# Tuning a nanobody against a plasmid stabilization protein

The target was a plasmid stabilization protein from Campylobacterales, or possibly one domain of it. The site combined an N-terminal strand with a helical surface where hydrophobic side chains lay among lysines. All structures and binding effects described here were computed, and none was measured.

Target sequence: MKIVYEEHFVKSLKNILSYIALDKKSAAKTFKSKLITHIGQIPNNPKMYKKSFYSNDETYRDMAFQGYTVTYKIEQTEIKILEIFKWQDK

Starting nanobody: DVQLVESGGGLVQPGGSLRLSCVASGFTLSLWFVGWVRQAPGKGLEWVSEIDPFDDISYADSVKGRFAISRDNAKNTLYLQMNRLKPEDTAVYYCARGEGPPGVYDYAGQGTQVTVSS

Folding the sequences together gives this model.
């Protein structure tokens, strides 16, 4: 089972990283590195995070990470990483 | 179908330059960790360079300052500009993709031969 990053997630994360980098470039690099590592663990246990608050479908999951929510979808052969946001930005 | 097709290899003298291309089909290149690995005769695979979906670029110490990776999203094509080539750079160069972390790939092309004669 592999990770697939959807275009919306990539765009949103780029914006978040740019914001963090305005304060400290090294903090943005650390944030991304830790986030990618956490996402990489999902295929080992796809249901390890809570059922998504934003969907009735049990295959949608929400991962909390440093004040952000990452929403992903469990499919047969892949985990689709759909979105990253803060509660107030949703 | 996922395909990665490398080209641009050849025979070059030490100090010369080559530009490798990798045309991707069946997936959007800019949404993946993509890079170059190489295999010298009789050796294992060596990671060379990578550009990730978030535009971060990294290089192996052995090629820093001589090689430049780039990506053309409109053409779905990855490039490796190789300058100041050394005999030690002789290898088959493969274009590869992965989901992360850096240097972990799940698909690679057939490769293109680069030979730097001494």

Residues are numbered sequentially along each chain, without an antibody numbering scheme. In the starting model, the binder's CDR1 supplied hydrophobic contacts through L31 and F33. CDR2 set P53 and F54 against the helices, with D52, D55 and D56 pairing with target lysines, while binder E99 and D106 met the strand. Each mutant was made from, and compared with, the best design so far, called the working design.

## 1. D106W

Predicted affinity decreased with D106W. Binder D106 had formed a salt bridge with K2 on the target's strand, and the mutant could not be placed reliably on the target. Tryptophan cannot supply that negative charge, which may have mattered because the binder's positive R97 also lay near K2.

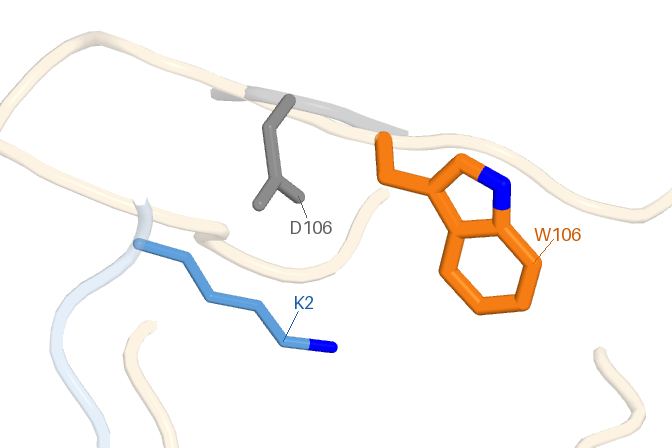
D106W beside target K2, with the old side chain in gray, the new one in orange and the target residue in blue. Dashes in these pictures mark polar contacts in a single prediction; the text goes by what most predictions agree on, which may be fewer bonds.

## 2. F54D

The CDR2 change F54D reduced predicted binding. The phenylalanine had nestled among target F9, V10, L13, K32 and I36, and no dependable binding mode emerged without it. Aspartate is small, charged and costly to bury, so it was probably a poor match for this mostly oily patch.

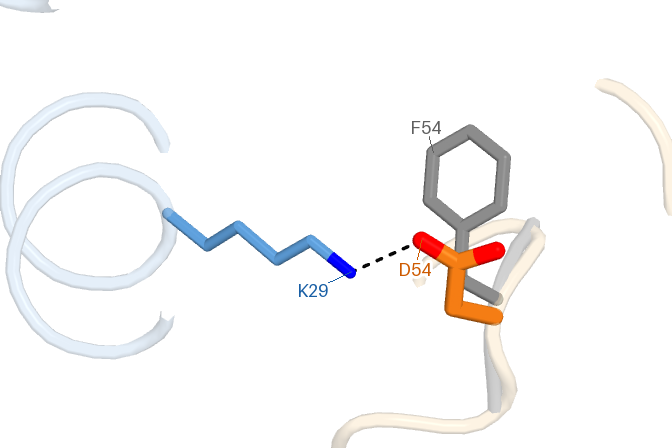
F54D with target K29, the old binder laid onto the new pose.

## 3. F33A and D56V

Together, F33A and D56V lowered predicted affinity. In CDR1, F33 had rested against target Y5 and I36, while D56 in CDR2 had paired with target K32. The mutant gave up both a ring and a charge, and its position on the target was uncertain. Either loss could have been responsible.

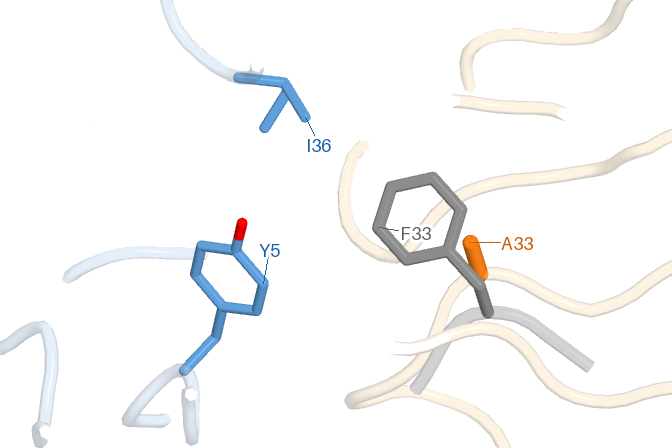
F33A with target Y5 and I36.

## 4. D56W

With D56W, predicted affinity increased greatly. The binder traded its D56 salt bridge to target K32 for a tryptophan lying across target L17, K25, A28, K29 and K32. Binder F54 also gained a contact with target L17.

Lysine carries its charge at the end of a long hydrocarbon chain, so a cluster of lysines can offer a good surface for an aromatic ring. That broader packing probably outweighed the lost charge pair. This mutant became the working design.

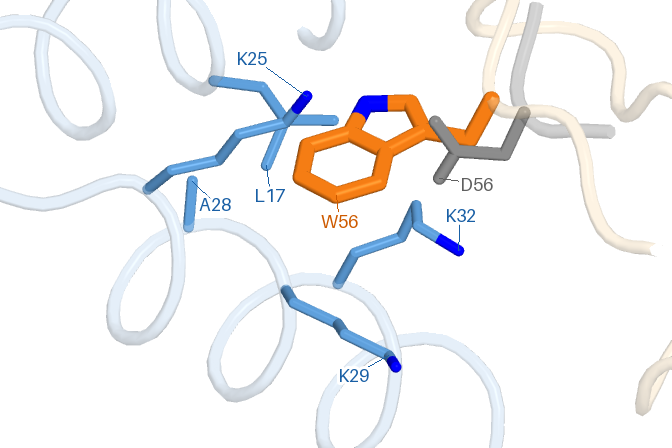
D56W among target L17, K25, A28, K29 and K32.

## 5. S58Y

Predicted binding was sharply reduced by S58Y. This CDR2 serine had made no lasting contact with the target, whereas the tyrosine formed a hydrogen bond to target K32. The added bond does not explain the decrease, a reminder that a new contact need not make a better interface.

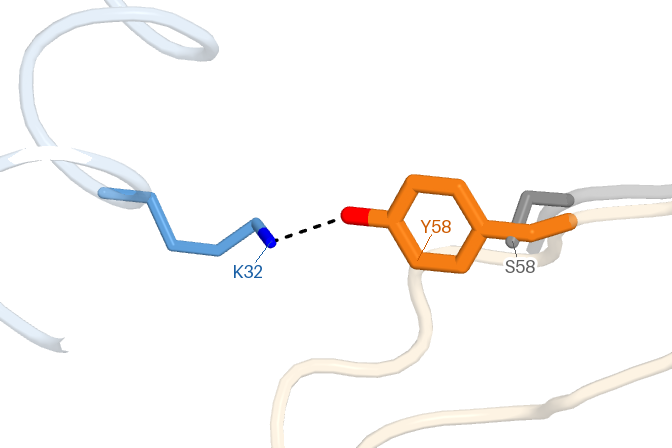
S58Y beside target K32.

## 6. F33Y

F33Y caused a large decrease in predicted affinity. It added only a hydroxyl to the CDR1 ring that had contacted target Y5 and I36, yet the modelled complex became unreliable. The space there may have been too tight or too nonpolar for the extra group.

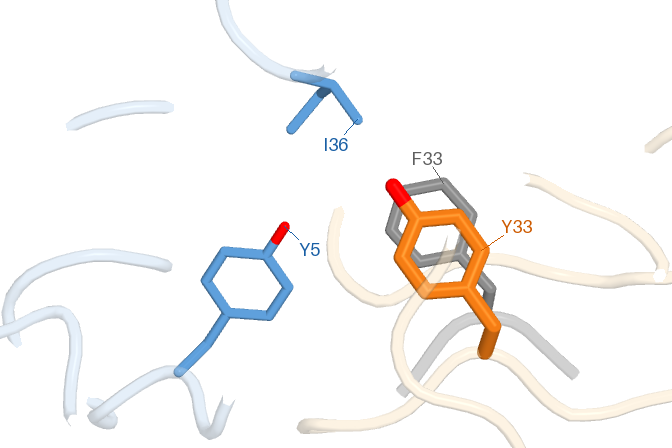
F33Y with target Y5 and I36.

## 7. F33W

At the same position, F33W strongly reduced predicted binding. No trustworthy arrangement replaced the packing of F33 against target Y5 and I36. Tyrosine and tryptophan are both larger than phenylalanine and both carry a polar group, so aromatic character alone was apparently not enough.

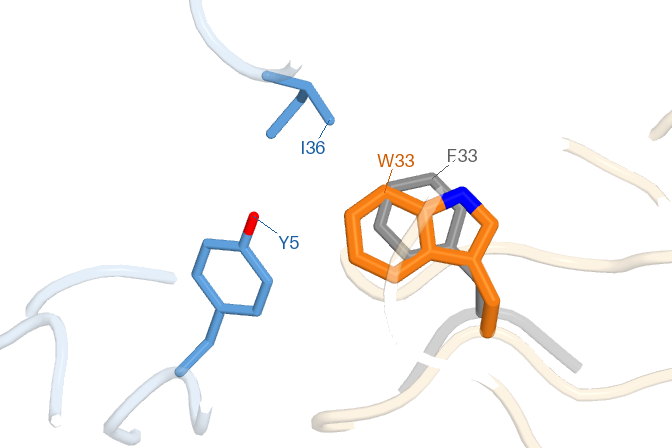
F33W with target Y5 and I36.

## 8. S30R and P53L

Predicted affinity fell steeply when S30R was combined with P53L. S30 in CDR1 had no regular partner on the target, while P53 in CDR2 had sat against target V10. The mutant's placement was unclear. Losing proline may have loosened the loop carrying F54, although the new arginine could also have been unwelcome on a lysine-rich target.

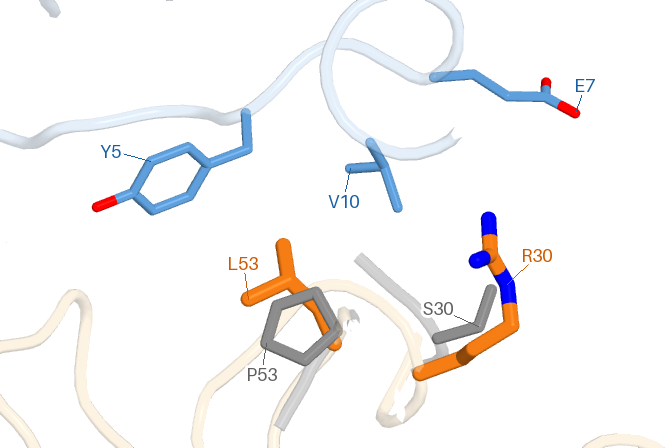
P53L and S30R with target Y5, E7 and V10.

## 9. L31W and E99H

The pair L31W and E99H left predicted binding much reduced. Binder L31 had touched target E7 and V10. Binder E99 had lain against target K2 and I3, hydrogen bonding to the backbone of I3 and, through its own backbone, to target Y5. With no reliable structure for the mutant, crowding at position 31 and disrupted strand contacts at position 99 both remained plausible.

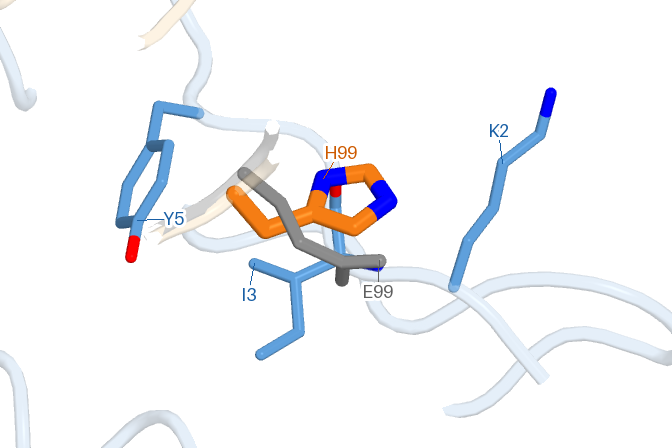
E99H with target K2, I3 and Y5.

## 10. D55T

D55T decreased predicted affinity by a wide margin. The CDR2 aspartate had made a salt bridge with target K14, and the threonine mutant found no convincing position. Because this was a single change, it suggested that the charge pair mattered, though the branched threonine might also have altered the loop's shape.

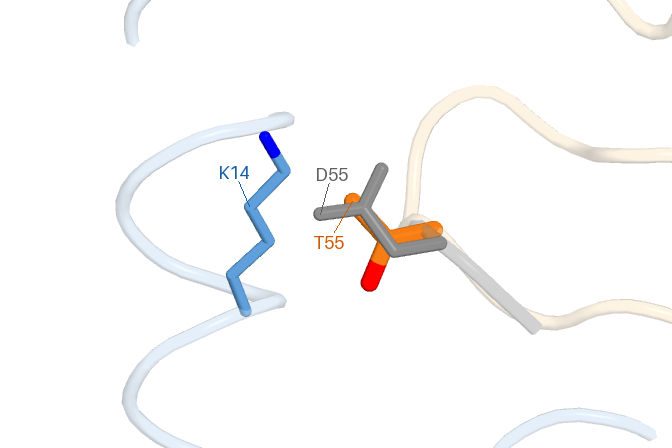
D55T beside target K14.

## 11. P53T and P101W

Predicted binding dropped heavily with P53T and P101W. Binder P53 had contacted target V10, whereas binder P101 had only grazed target I36. The new contacts were too uncertain to interpret. Proline restricts the backbone, so replacing two of them may have cost more in loop shape than in direct packing.

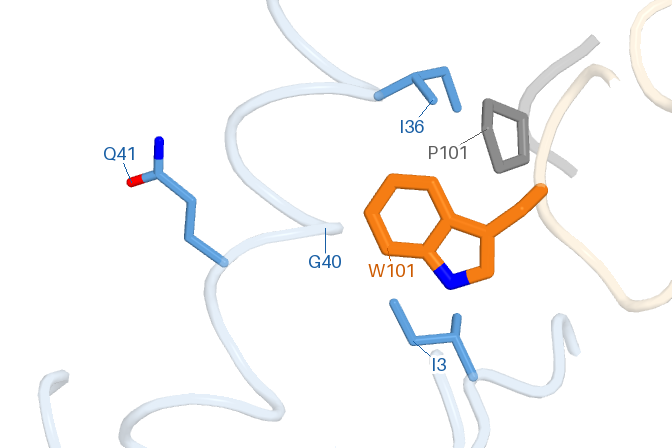
P101W with target I3, I36, G40 and Q41, the old binder laid onto the new pose.

## 12. P53A and F54Y

The neighbouring CDR2 changes P53A and F54Y greatly reduced predicted affinity. P53 had met target V10, and F54 had reached target F9, V10, L13, L17, K32 and I36. The mutant had no well-defined binding mode. A more flexible loop, a hydroxyl forced into a hydrophobic patch, or both could have accounted for the result.

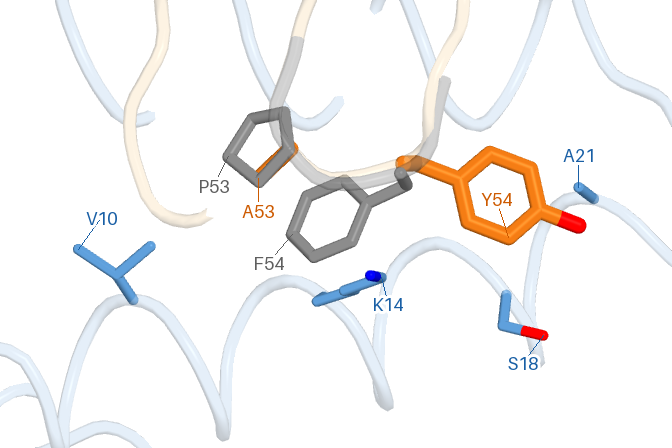
F54Y and P53A with target V10, K14, S18 and A21, the old binder laid onto the new pose.

## 13. F54M

A large reduction in predicted binding followed F54M. Methionine kept the position hydrophobic, but the model no longer settled the binder securely on the patch around target F9, L13 and I36. Taken with the aspartate and tyrosine mutants, this suggested a preference for the flat, rigid, nonpolar ring of phenylalanine.

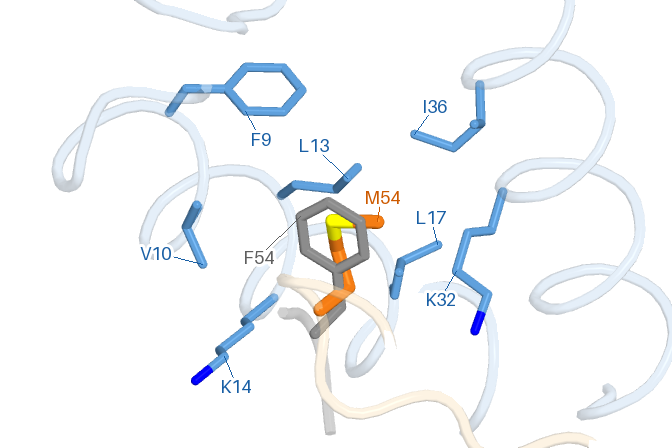
F54M among target F9, V10, L13, K14, L17, K32 and I36.

## 14. F33I and P101M

Combining F33I with P101M sharply decreased predicted affinity. The changes removed the binder ring that had met target Y5 and I36, along with the proline that had brushed I36, and left the complex in doubt. The result agreed with a preference for phenylalanine at position 33, but the effect of P101M could not be separated out.

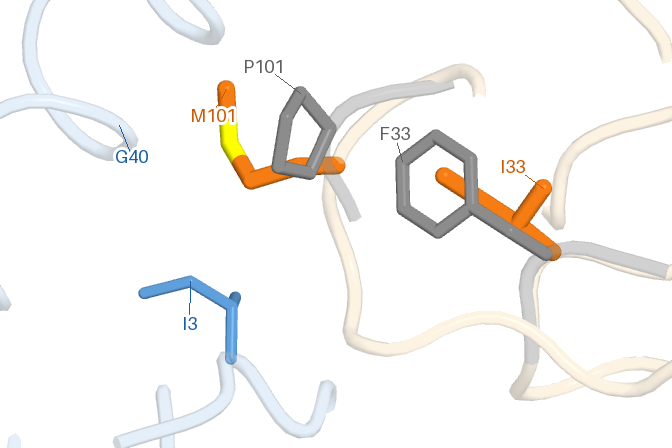
P101M and F33I with target I3 and G40, the old binder laid onto the new pose.

## 15. L31R and D55E

Predicted binding was far weaker with L31R and D55E. Binder L31 had leaned on target E7 and V10, and binder D55 had paired with target K14. Both new residues offered complementary charges in principle, yet no credible complex emerged. Arginine may have suited V10 poorly, or the longer glutamate may have misaligned the salt bridge.

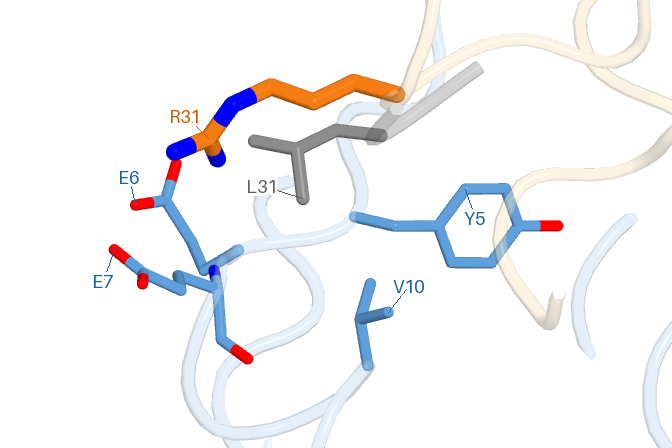
L31R with target Y5, E6, E7 and V10.

## 16. V34A and E99I

V34A and E99I together improved predicted binding. Binder I99 packed against target I3 and Y5 and kept the backbone hydrogen bond to Y5. The glutamate's hydrogen bond to I3 and its contact with target K2 disappeared, and K2 also lost its packing with binder W32 and its salt bridge with binder D106.

Hydrophobic packing along the strand may have more than repaid those losses. Position 34 in CDR1 made no consistent target contact before or after, but it could have acted indirectly, so neither change could take the credit alone. Both were carried into the working design.

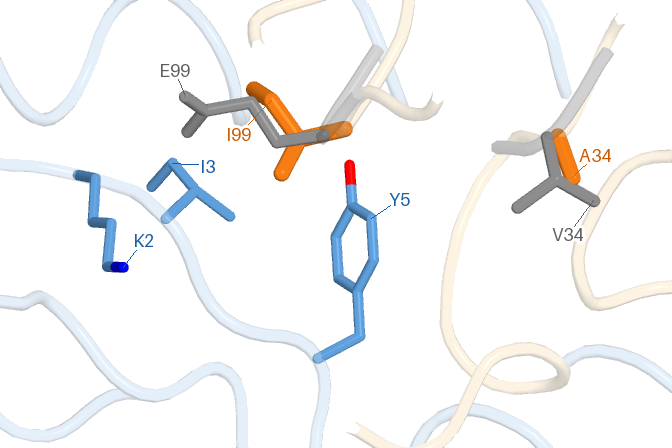
E99I and V34A with target K2, I3 and Y5.

## The resulting design

The best design overall was mutant 16, carrying V34A, D56W and E99I. Its predicted binding was greatly improved over the start, and its interface was modelled with moderate confidence.

Final nanobody: DVQLVESGGGLVQPGGSLRLSCVASGFTLSLWFAGWVRQAPGKGLEWVSEIDPFDWISYADSVKGRFAISRDNAKNTLYLQMNRLKPEDTAVYYCARGIGPPGVYDYAGQGTQVTVSS

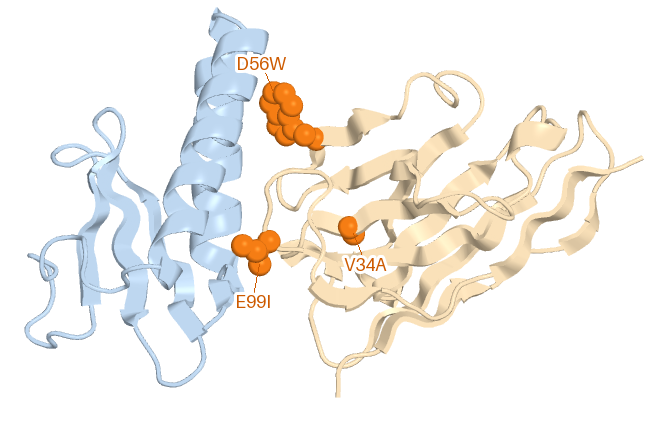
The whole final complex, with the target in pale blue, the binder in pale orange and the side chains that differ from the start as orange spheres.

## What this target wants from a binder

The predictions favored a hydrophobic centre built on phenylalanines at binder positions 33 and 54, one against target Y5 and I36 and the other among the helices' nonpolar side chains. Beside them, tryptophan at position 56 gave the one gain traceable to a single change, covering target K25, A28, K29 and K32 in the final model.

Around that centre, the favored design kept binder L31 and P53 against target V10, with binder D52 and D55 paired to target K32 and K14, respectively. Of these four, only D55 was changed on its own. At the strand, the predictions favored isoleucine at binder position 99, with its backbone hydrogen bond intact, in combination with alanine at 34.

They argued against replacing either phenylalanine, even with a similar residue, and against threonine at 55, tyrosine at 58 or tryptophan at 106. Every mutant that replaced P53 or P101 also lost predicted affinity, though always alongside another change. The target's lysines were best treated individually: the predictions favored an acid opposite K14, but a broad aromatic ring across the cluster around K29.